# Antibody replacements against Nicotiana SKP1-like protein 11

The target is SKP1-like protein 11 from Nicotiana: MSSEKLLTLKTSDGAEFQIEEAVAVRSQLIKNMAEAEGAIHLPNVRSDTMIKVIEYWKKHSEKGISEDELNNFDKNLVKLHHSDLFELVVAANFLADR

The starting antibody Fv, numbered sequentially along each chain, is: VH: QVQLQESGPGLVEPSGTLSLTCAVSGGSITDGYIWTWVRQTPGTGLEWIGEIYVGLGFLYNPSLKSRVTISVDKSKNQFSLKLSSVIAADTAAYYCARSDLYDPYFDYWGQGTLVTVSS VL: DIQMTQSPSSLSASVGDRVSITCRASQNISDKLNWYQQKPGKAPKLLINAASNLQSGVPSRVSGSGSGTDFTLTISSLQSEDFATYYCQQDDRRPLTFGQGTKVEIK

Structure prediction before any mutation:
């Protein structure tokens, strides 16, 4: 039985996301904040960036996924436009994602 | 082929709640797309109302000041719009639409339904 | 919010004419610009995504170009089915915003 705890993330532009804690634990910031009650406010992450971050987290937490499939996903992710990739790097840095 | 169809009352009293449903056919509402409401008036043109990421989250246009709720009924393959405390300026053609997750261009639209706010 | 300004607001043209419609964003949106065609009483129809990617079923006489803040939709040889209103829309940032439209009318 996987984790059932849902975290509420609120982005800088007002989006609200619910995500399984098990998916988000690769972010040290989120892991630390998940111990507290209530919504996790992300003042430096917009919704468009958060969507990409959550897709990344979900892909990298997927059980049974091959290394080749992960590499293809990551390669496609870095093909994002330079402005989108920069925003993703900034968000990952803020989230302390490893 | 994905098709979207709006339904709901075409007339709403001032300060009431506008309520619309978008029926999705030819595909599943859970297919990883963004499901969106857009409205159109001659005065304001096309205006994005908000979107829902099924099972994940939502975002509403701040200009509508939390009067918006978008919800999903997975069993009926539908998503819905509620707009509370309506005024005459909310009279518009309302469209549901589908957008891509990464690049939110709208590749499928409903036919639109006119909603009039009047007493 | 990113404001999208289309020019002209309307134009009159004849079958066979080359027409161009411009869309200006209030800030850099890279290539995150989409074009729609709308006929009276109908929903908008997507023509182009990412500034220049032509959608399936859209005639090759329709093209898009531009990057940053300035974008152009071009119809190289206008046909009778091209008389409609055209909208640009940015998808760089929420809220998603549209231009005010350009009506292409028969001369």
């Amino acid at each position: 039985m996987s984790s059932e705890k849902l975290l509420t993330l609120k982005t800088s532009d007002g989006a609200e996301f619910q995500i399984e804690e098990a998916v988000a634990v690769r972010s040290q910031l989120i892991k630390n904040m998940a111990e507290a009650e209530g919504a996790i406010h992300l003042p430096n992450v917009r919704s468009d960036t958060m969507i990409k971050v959550i897709e990344y987290w979900k892909k990298h937490s997927e059980k049974g996924i091959s290394e080749d499939e992960l590499n293809n996903f990551d390669k496609n992710l870095v093909k994002l436009h330079h402005s989108d990739l920069f925003e993703l790097v900034v968000a990952a840095n803020f989230l302390a994602d490893r | 082929q994905v098709q979207l169809q709006e339904s709901g009352p075409g007339l709403v009293e001032p300060s009431g709640t506008l309520s619309l449903t978008c029926a999705v056919s030819g595909g599943s509402i859970t297919d990883g797309y963004i499901w969106t409401w857009v409205r159109q008036t001659p005065g304001t043109g096309l205006e994005w109302i908000g979107e829902i990421y099924v099972g994940l989250g939502f975002l509403y246009n701040p200009s509508l000041k939390s009067r918006v709720t978008i919800s999903v009924d997975k069993s009926k393959n539908q998503f819905s719009l509620k707009l509370s405390s309506v005024i005459a300026a909310d009279t518009a053609a309302y469209y549901c639409a589908r957008s891509d997750l990464y690049d939110p261009y709208f590749d499928y639209w409903g036919q639109g339904t006119l909603v009039t706010v009047s007493s | 919010d990113i404001q999208m300004t289309q020019s002209p607001s309307s134009l009159s043209a004849s079958v066979g004419d080359r027409v161009s419609i411009t869309c200006r964003a209030s800030q850099n949106i890279s290539d995150k610009l989409n074009w729609y065609q709308q006929k009276p009483g109908k929903a908008p129809k997507l023509l182009i995504n990412a500034a220049s990617n032509l959608q399936s079923g859209v005639p090759s006489r329709v093209s898009g170009s531009g990057s940053g803040t300035d974008f152009t939709l071009t119809i190289s040889s206008l046909q009778s089915e091209d008389f409609a209103t055209y909208y640009c829309q940015q998808d760089d940032r929420r809220p998603l915003t549209f231009g005010q439209g350009t009506k292409v009318e028969i001369k």

Every structure and binding outcome here is a prediction from a modelled interface, not a measurement.

Candidate 1 puts aspartate in place of heavy-chain Gly57 and methionine in place of heavy-chain Tyr102. The model predicts greatly impaired binding, so the starting antibody remains the working design. Gly57 grazes target Glu16 and Phe17, while Tyr102 rests against target Lys52. The candidate has no reliable pose, so crowding at position 57 and loss of the aromatic ring are only possible explanations.

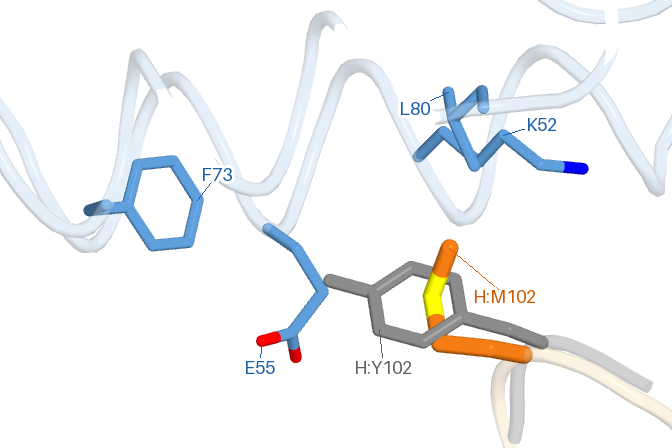
Methionine (orange) in place of heavy-chain Tyr102 (gray), overlaid on the earlier pose, with target Lys52, Glu55, Phe73 and Leu80 (blue). Dashes in these pictures mark polar contacts in a single prediction; some don't hold up in repeat predictions, and the text doesn't count them.

Candidate 2 has arginine in place of heavy-chain Leu56 and lysine in place of light-chain Arg94. Predicted affinity increases, and both replacements carry forward. Leu56 packs against target Phe17 and Ile54; arginine instead forms a salt bridge with target Glu20 and lies along target Lys58 despite their like charges. The backbone hydrogen bond to target Gln18 survives, and heavy-chain Tyr53 gains a hydrogen bond to target Glu55. Light-chain position 94 stays marginal, which suggests, without proving, that position 56 matters more.

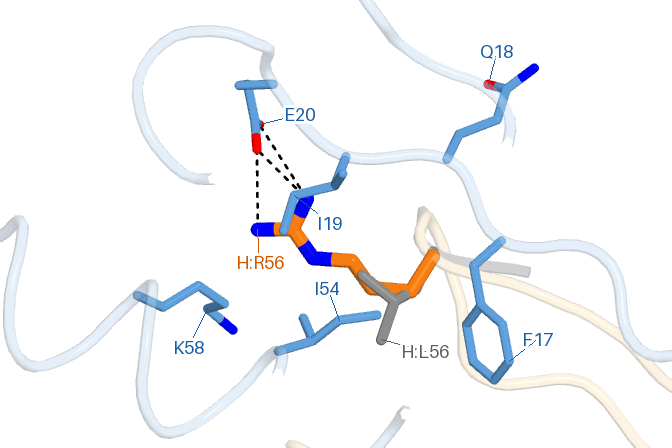
Arginine in place of heavy-chain Leu56, with target Phe17, Gln18, Glu20, Ile54 and Lys58.

Candidate 3 combines serine in place of heavy-chain Asp31, arginine in place of heavy-chain Pro104, tyrosine in place of light-chain Lys32 and tryptophan in place of light-chain Asp92. The computed change in binding is an increase, and all four join the working design. Arg104 makes a salt bridge with target Asp48, where proline has no steady contact. Tyr32 trades lysine's salt bridge with target Asp84 for hydrogen bonds and packing with target His81 and Asp84. Both new rings rest on target Ser83, while Ser31 makes no lasting contact. Removing two acids and adding arginine plausibly suits this acidic surface, though no replacement is isolated.

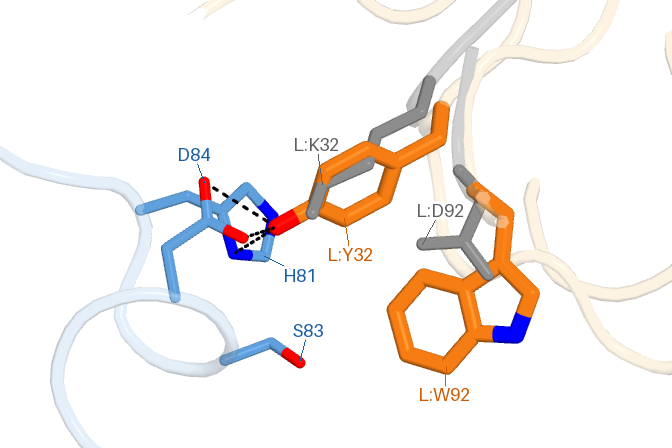
Tyrosine and tryptophan in place of light-chain Lys32 and Asp92, with target His81, Ser83 and Asp84.

Candidate 4 carries serine in place of heavy-chain Phe58, asparagine in place of heavy-chain Leu59 and aspartate in place of light-chain Tyr32. The expected effect on affinity is strongly detrimental, and the candidate is dropped. Phe58 lies against target Glu16, and Leu59 covers target Asp13, Gly14 and Ala15. No dependable pose emerges, but the polar replacements may forfeit that packing, and Asp32 may repel target Asp84.

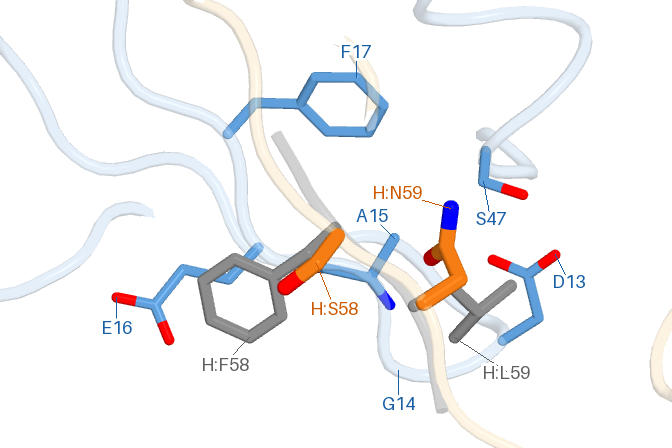
Serine and asparagine in place of heavy-chain Phe58 and Leu59, overlaid on the earlier pose, with target Asp13 through Phe17.

Candidate 5 puts leucine in place of heavy-chain Glu51 and phenylalanine in place of heavy-chain Arg104. The model predicts severely impaired binding, and neither is kept. Glu51 sits near the like-charged target Asp48, with which Arg104 pairs. Losing the salt bridge may outweigh any relief from repulsion, although the new pose is too uncertain to tell.

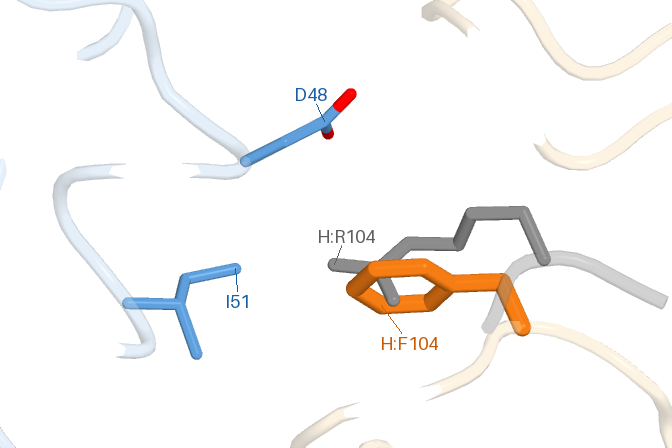
Phenylalanine in place of heavy-chain Arg104, with target Asp48 and Ile51.

Candidate 6 has serine in place of light-chain Asp91. Predicted affinity decreases relative to the working design, so aspartate stays. Neither residue touches the target steadily. However, heavy-chain Tyr102 loses its packing with target Leu80, and light-chain Tyr32 loses its hydrogen bond to target His81 and its packing with target Ser83. Asp91 may therefore help position the neighbouring loops.

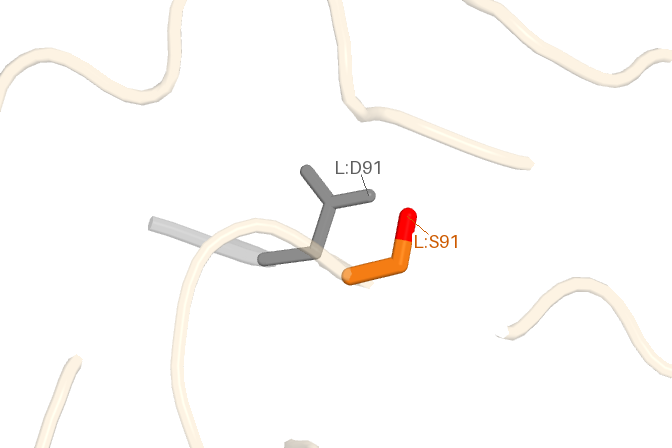
Serine in place of light-chain Asp91, with no target residue close enough to draw.

Candidate 7 alters the heavy chain with phenylalanine in place of Tyr53, valine in place of Phe58 and phenylalanine in place of Leu101. The computed change in binding is a large decrease, and all are discarded. Without a hydroxyl, Phe53 loses the hydrogen bond to target Glu55. Val58 gives up packing and backbone hydrogen bonding with target Glu16. Phe101 gains contact with target Lys52, but heavy-chain Tyr102 loses it. The losses apparently outweigh the added packing here and elsewhere.

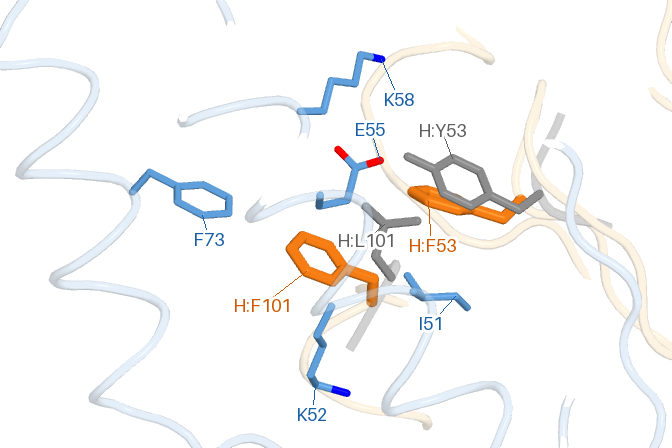
Phenylalanines in place of heavy-chain Tyr53 and Leu101, with target Ile51, Lys52 and Glu55.

Candidate 8 carries leucine in place of heavy-chain Trp35. Essentially no effect on affinity is expected, and the working design stands. Neither side chain makes steady contact with the target, consistent with the neutral result.

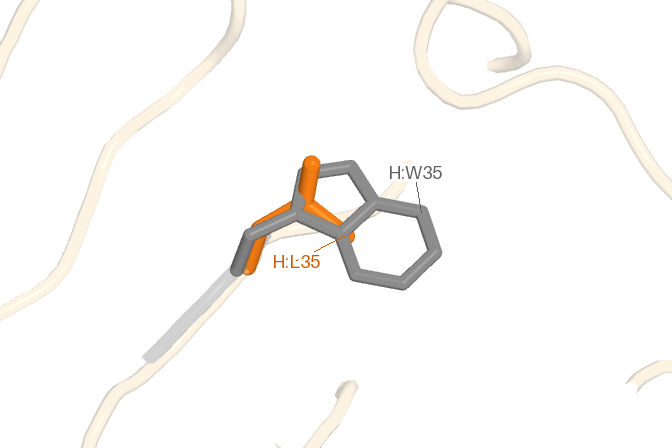
Leucine in place of heavy-chain Trp35, with no target residue within drawing range.

Candidate 9 puts tryptophan in place of heavy-chain Arg56. The model predicts roughly unaltered binding, so arginine stays. Tryptophan keeps the backbone bond to target Gln18 and spreads over target Phe17, Ile19, Ile51, Ile54 and Lys58. The salt bridge with target Glu20 disappears, as does heavy-chain Tyr53's hydrogen bond to target Glu55. Hydrophobic gains seem to balance polar losses.

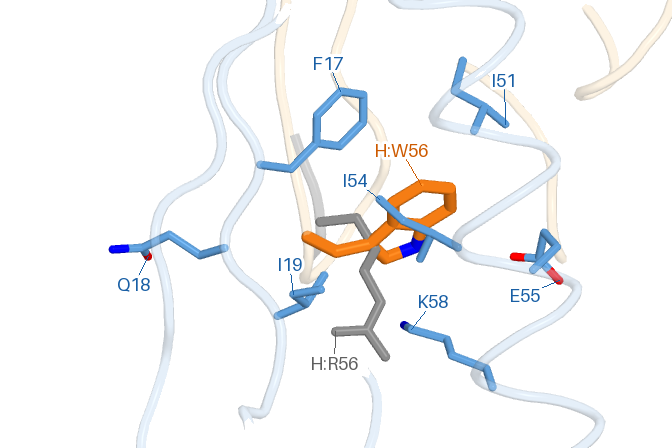
Tryptophan in place of heavy-chain Arg56, with target Phe17, Gln18, Ile19, Ile51, Ile54 and Lys58.

Candidate 10 has leucine in place of heavy-chain Ile34, aspartate in place of heavy-chain Phe58, lysine in place of heavy-chain Arg104 and arginine in place of light-chain Tyr32. Predicted affinity falls far below that of the working design, which is retained. Leu34 packs against target Ile51, and Lys104 preserves the bridge to target Asp48. However, Asp58 loses its hold on target Glu16, perhaps through repulsion, and Arg32 exchanges tyrosine's broad contacts for a salt bridge with target Asp84.

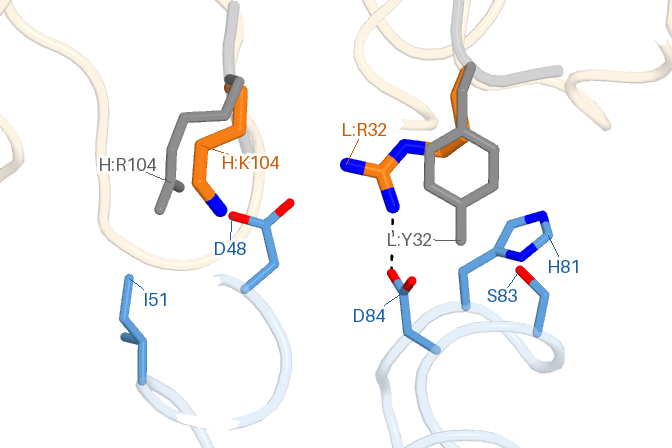
Arginine in place of light-chain Tyr32 and lysine in place of heavy-chain Arg104, with target Asp48, His81, Ser83 and Asp84.

Candidate 11 alters the heavy chain with lysine in place of Gly32, isoleucine in place of Leu101 and glutamate in place of Asp103. The computed change in binding is an increase, and all three carry forward. Their own contacts do not explain it: Ile101 meets target Ile51 and Glu55 as leucine does, and the others touch nothing steadily on the target. The gain may be indirect, as heavy-chain Arg56 switches its salt bridge from target Glu20 to Glu55, heavy-chain Tyr53 leaves Glu55 for target Phe17, and heavy-chain Tyr102 reaches target Leu77.

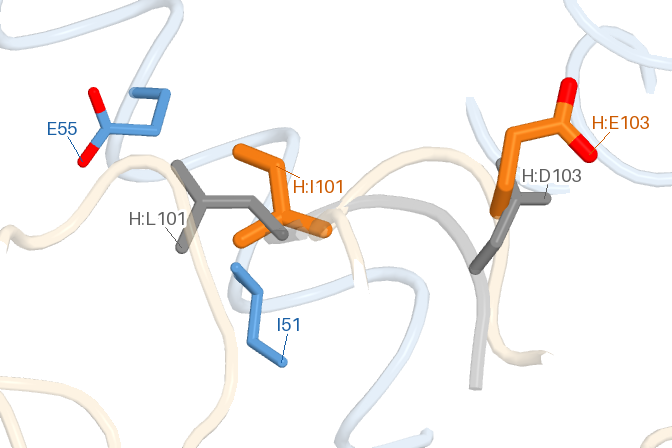
Isoleucine and glutamate in place of heavy-chain Leu101 and Asp103, with target Ile51 and Glu55.

Candidate 12 carries serine in place of heavy-chain Thr30. No appreciable effect on affinity is expected, and threonine stays. Neither residue engages the target, so the lost methyl group probably matters little.

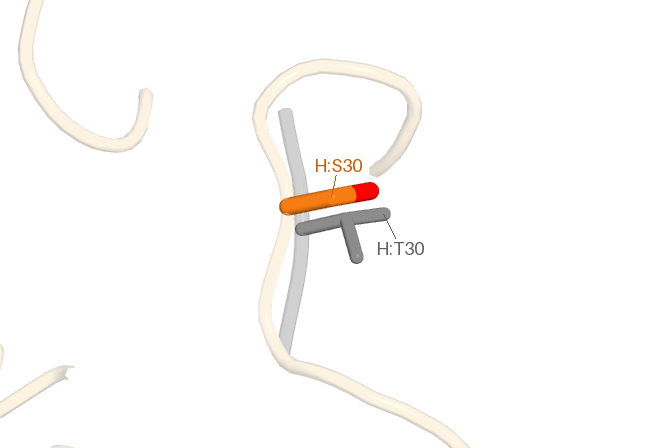
Serine in place of heavy-chain Thr30, with no target residue near enough to show.

Candidate 13 puts arginine in place of heavy-chain Tyr53, serine in place of heavy-chain Arg104 and glutamate in place of light-chain Asp31. The model predicts greatly impaired binding, and none is adopted. In the working design, Tyr53 packs against target Phe17 and Ile51, Arg104 bridges target Asp48 and Asp84, and Asp31 hydrogen-bonds to target His81. The candidate lacks a trustworthy pose, but a charge on the hydrophobic patch and the missing bridges are plausible costs.

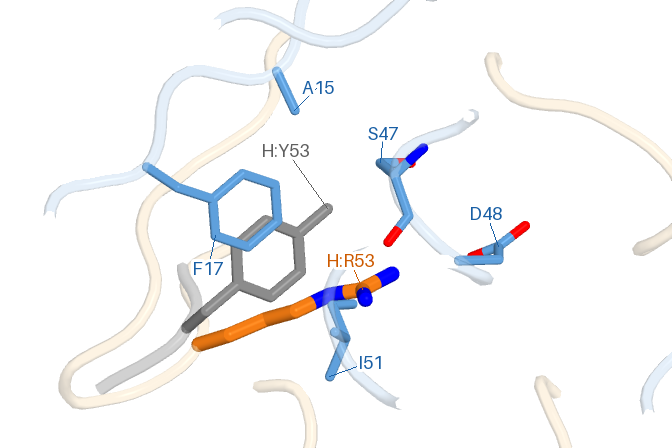
Arginine in place of heavy-chain Tyr53, overlaid on the earlier pose, with target Phe17, Ser47, Asp48 and Ile51.

Candidate 14 has phenylalanine in place of heavy-chain Leu59, phenylalanine in place of light-chain Tyr32 and tyrosine in place of light-chain Arg93. Predicted affinity decreases sharply, leaving the working design unchanged. Phe59 trades target Gly14 for Ser47, and Tyr93 still rests on target Arg46, now without a like charge. Phe32 keeps some packing but loses the hydrogen bonds to target His81 and Asp84, and heavy-chain Arg104 loses its bridge to Asp84. This weakened polar network is a likely cause, though no replacement is isolated.

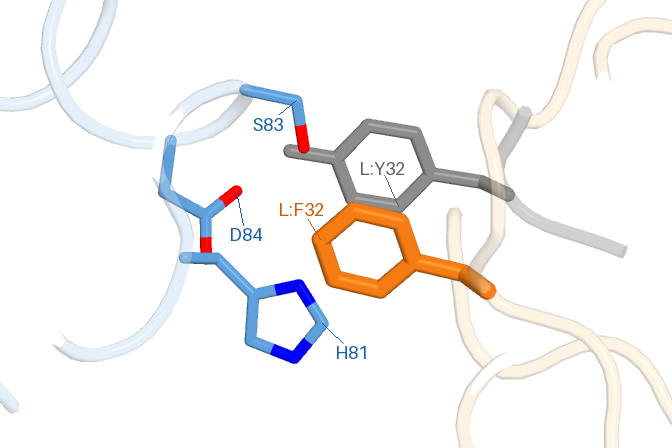
Phenylalanine in place of light-chain Tyr32, with target His81, Ser83 and Asp84.

Candidate 15 combines arginine in place of heavy-chain Ser31, asparagine in place of heavy-chain Gly57, serine in place of heavy-chain Arg104 and tyrosine in place of light-chain Trp92. The computed change in binding is a large decrease, and the candidate is set aside. With no convincing pose, the cause is uncertain. Serine cannot reproduce Arg104's salt bridges, Asn57 may crowd target Glu16 and Phe17, and Trp92's packing against target Ser83 may be lost.

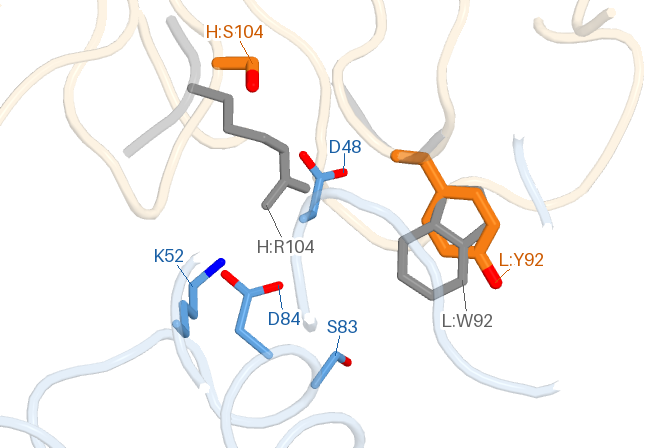
Serine in place of heavy-chain Arg104 and tyrosine in place of light-chain Trp92, overlaid on the earlier pose, with target Asp48, Lys52, Ser83 and Asp84.

Candidate 16 again carries leucine in place of heavy-chain Trp35. The expected effect on affinity is now beneficial, and leucine is kept. Position 35 still has no steady target contact, but heavy-chain Tyr53 gains a hydrogen bond to target Ser47 and heavy-chain Arg56 settles against target Phe17 and Ile51, while light-chain Trp92 leaves target Ser83. Since this replacement is neutral in candidate 8, its benefit may depend on those adopted in candidate 11.

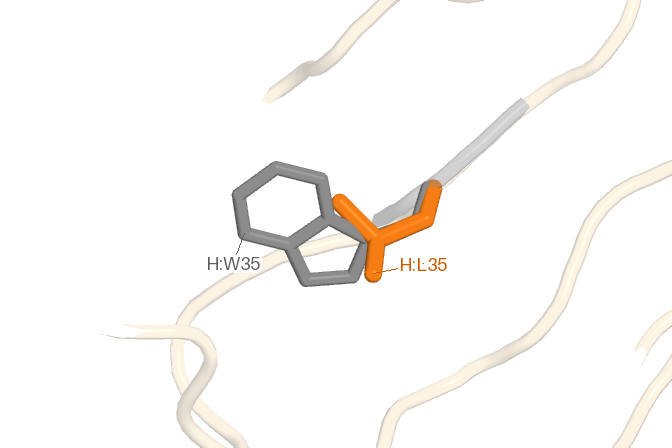
Leucine in place of heavy-chain Trp35, with no target residue close enough to appear.

Candidate 16, which inherits the replacements of candidates 2, 3 and 11, is the best overall and is predicted to bind far better than the start: VH: QVQLQESGPGLVEPSGTLSLTCAVSGGSITSKYILTWVRQTPGTGLEWIGEIYVGRGFLYNPSLKSRVTISVDKSKNQFSLKLSSVIAADTAAYYCARSDIYERYFDYWGQGTLVTVSS VL: DIQMTQSPSSLSASVGDRVSITCRASQNISDYLNWYQQKPGKAPKLLINAASNLQSGVPSRVSGSGSGTDFTLTISSLQSEDFATYYCQQDWRKPLTFGQGTKVEIK

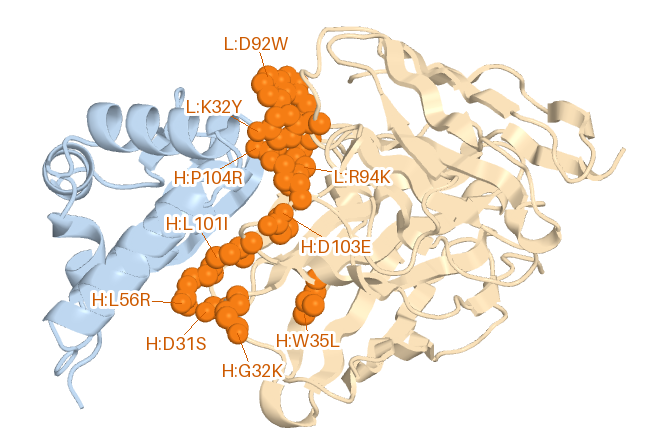
The final complex, with the target pale blue, the binder pale orange and side chains that differ from the start as orange spheres.

Along the target's strand, the predictions favor backbone hydrogen bonds from heavy-chain positions 56 and 58, with phenylalanine at 58 and leucine at 59 supplying packing. Position 56 suits a large side chain, either arginine or tryptophan. Heavy-chain Tyr53, Ile101 and Tyr102 provide aromatic and aliphatic cover around target Phe17, Ile51, Lys52 and Leu80. The acidic target Asp48 and Asp84 suit arginine at heavy-chain 104, while target His81 and Asp84 suit the ring and hydroxyl of light-chain Tyr32.

The predictions disfavor smaller residues at heavy-chain 58, uncharged ones at heavy-chain 104, and replacing heavy-chain Gly57, heavy-chain Tyr53 or light-chain Tyr32, though all of this evidence comes from combined replacements. Positions without steady target contact also count: the predictions favor keeping light-chain Asp91 and, in the final background, leucine at heavy-chain 35.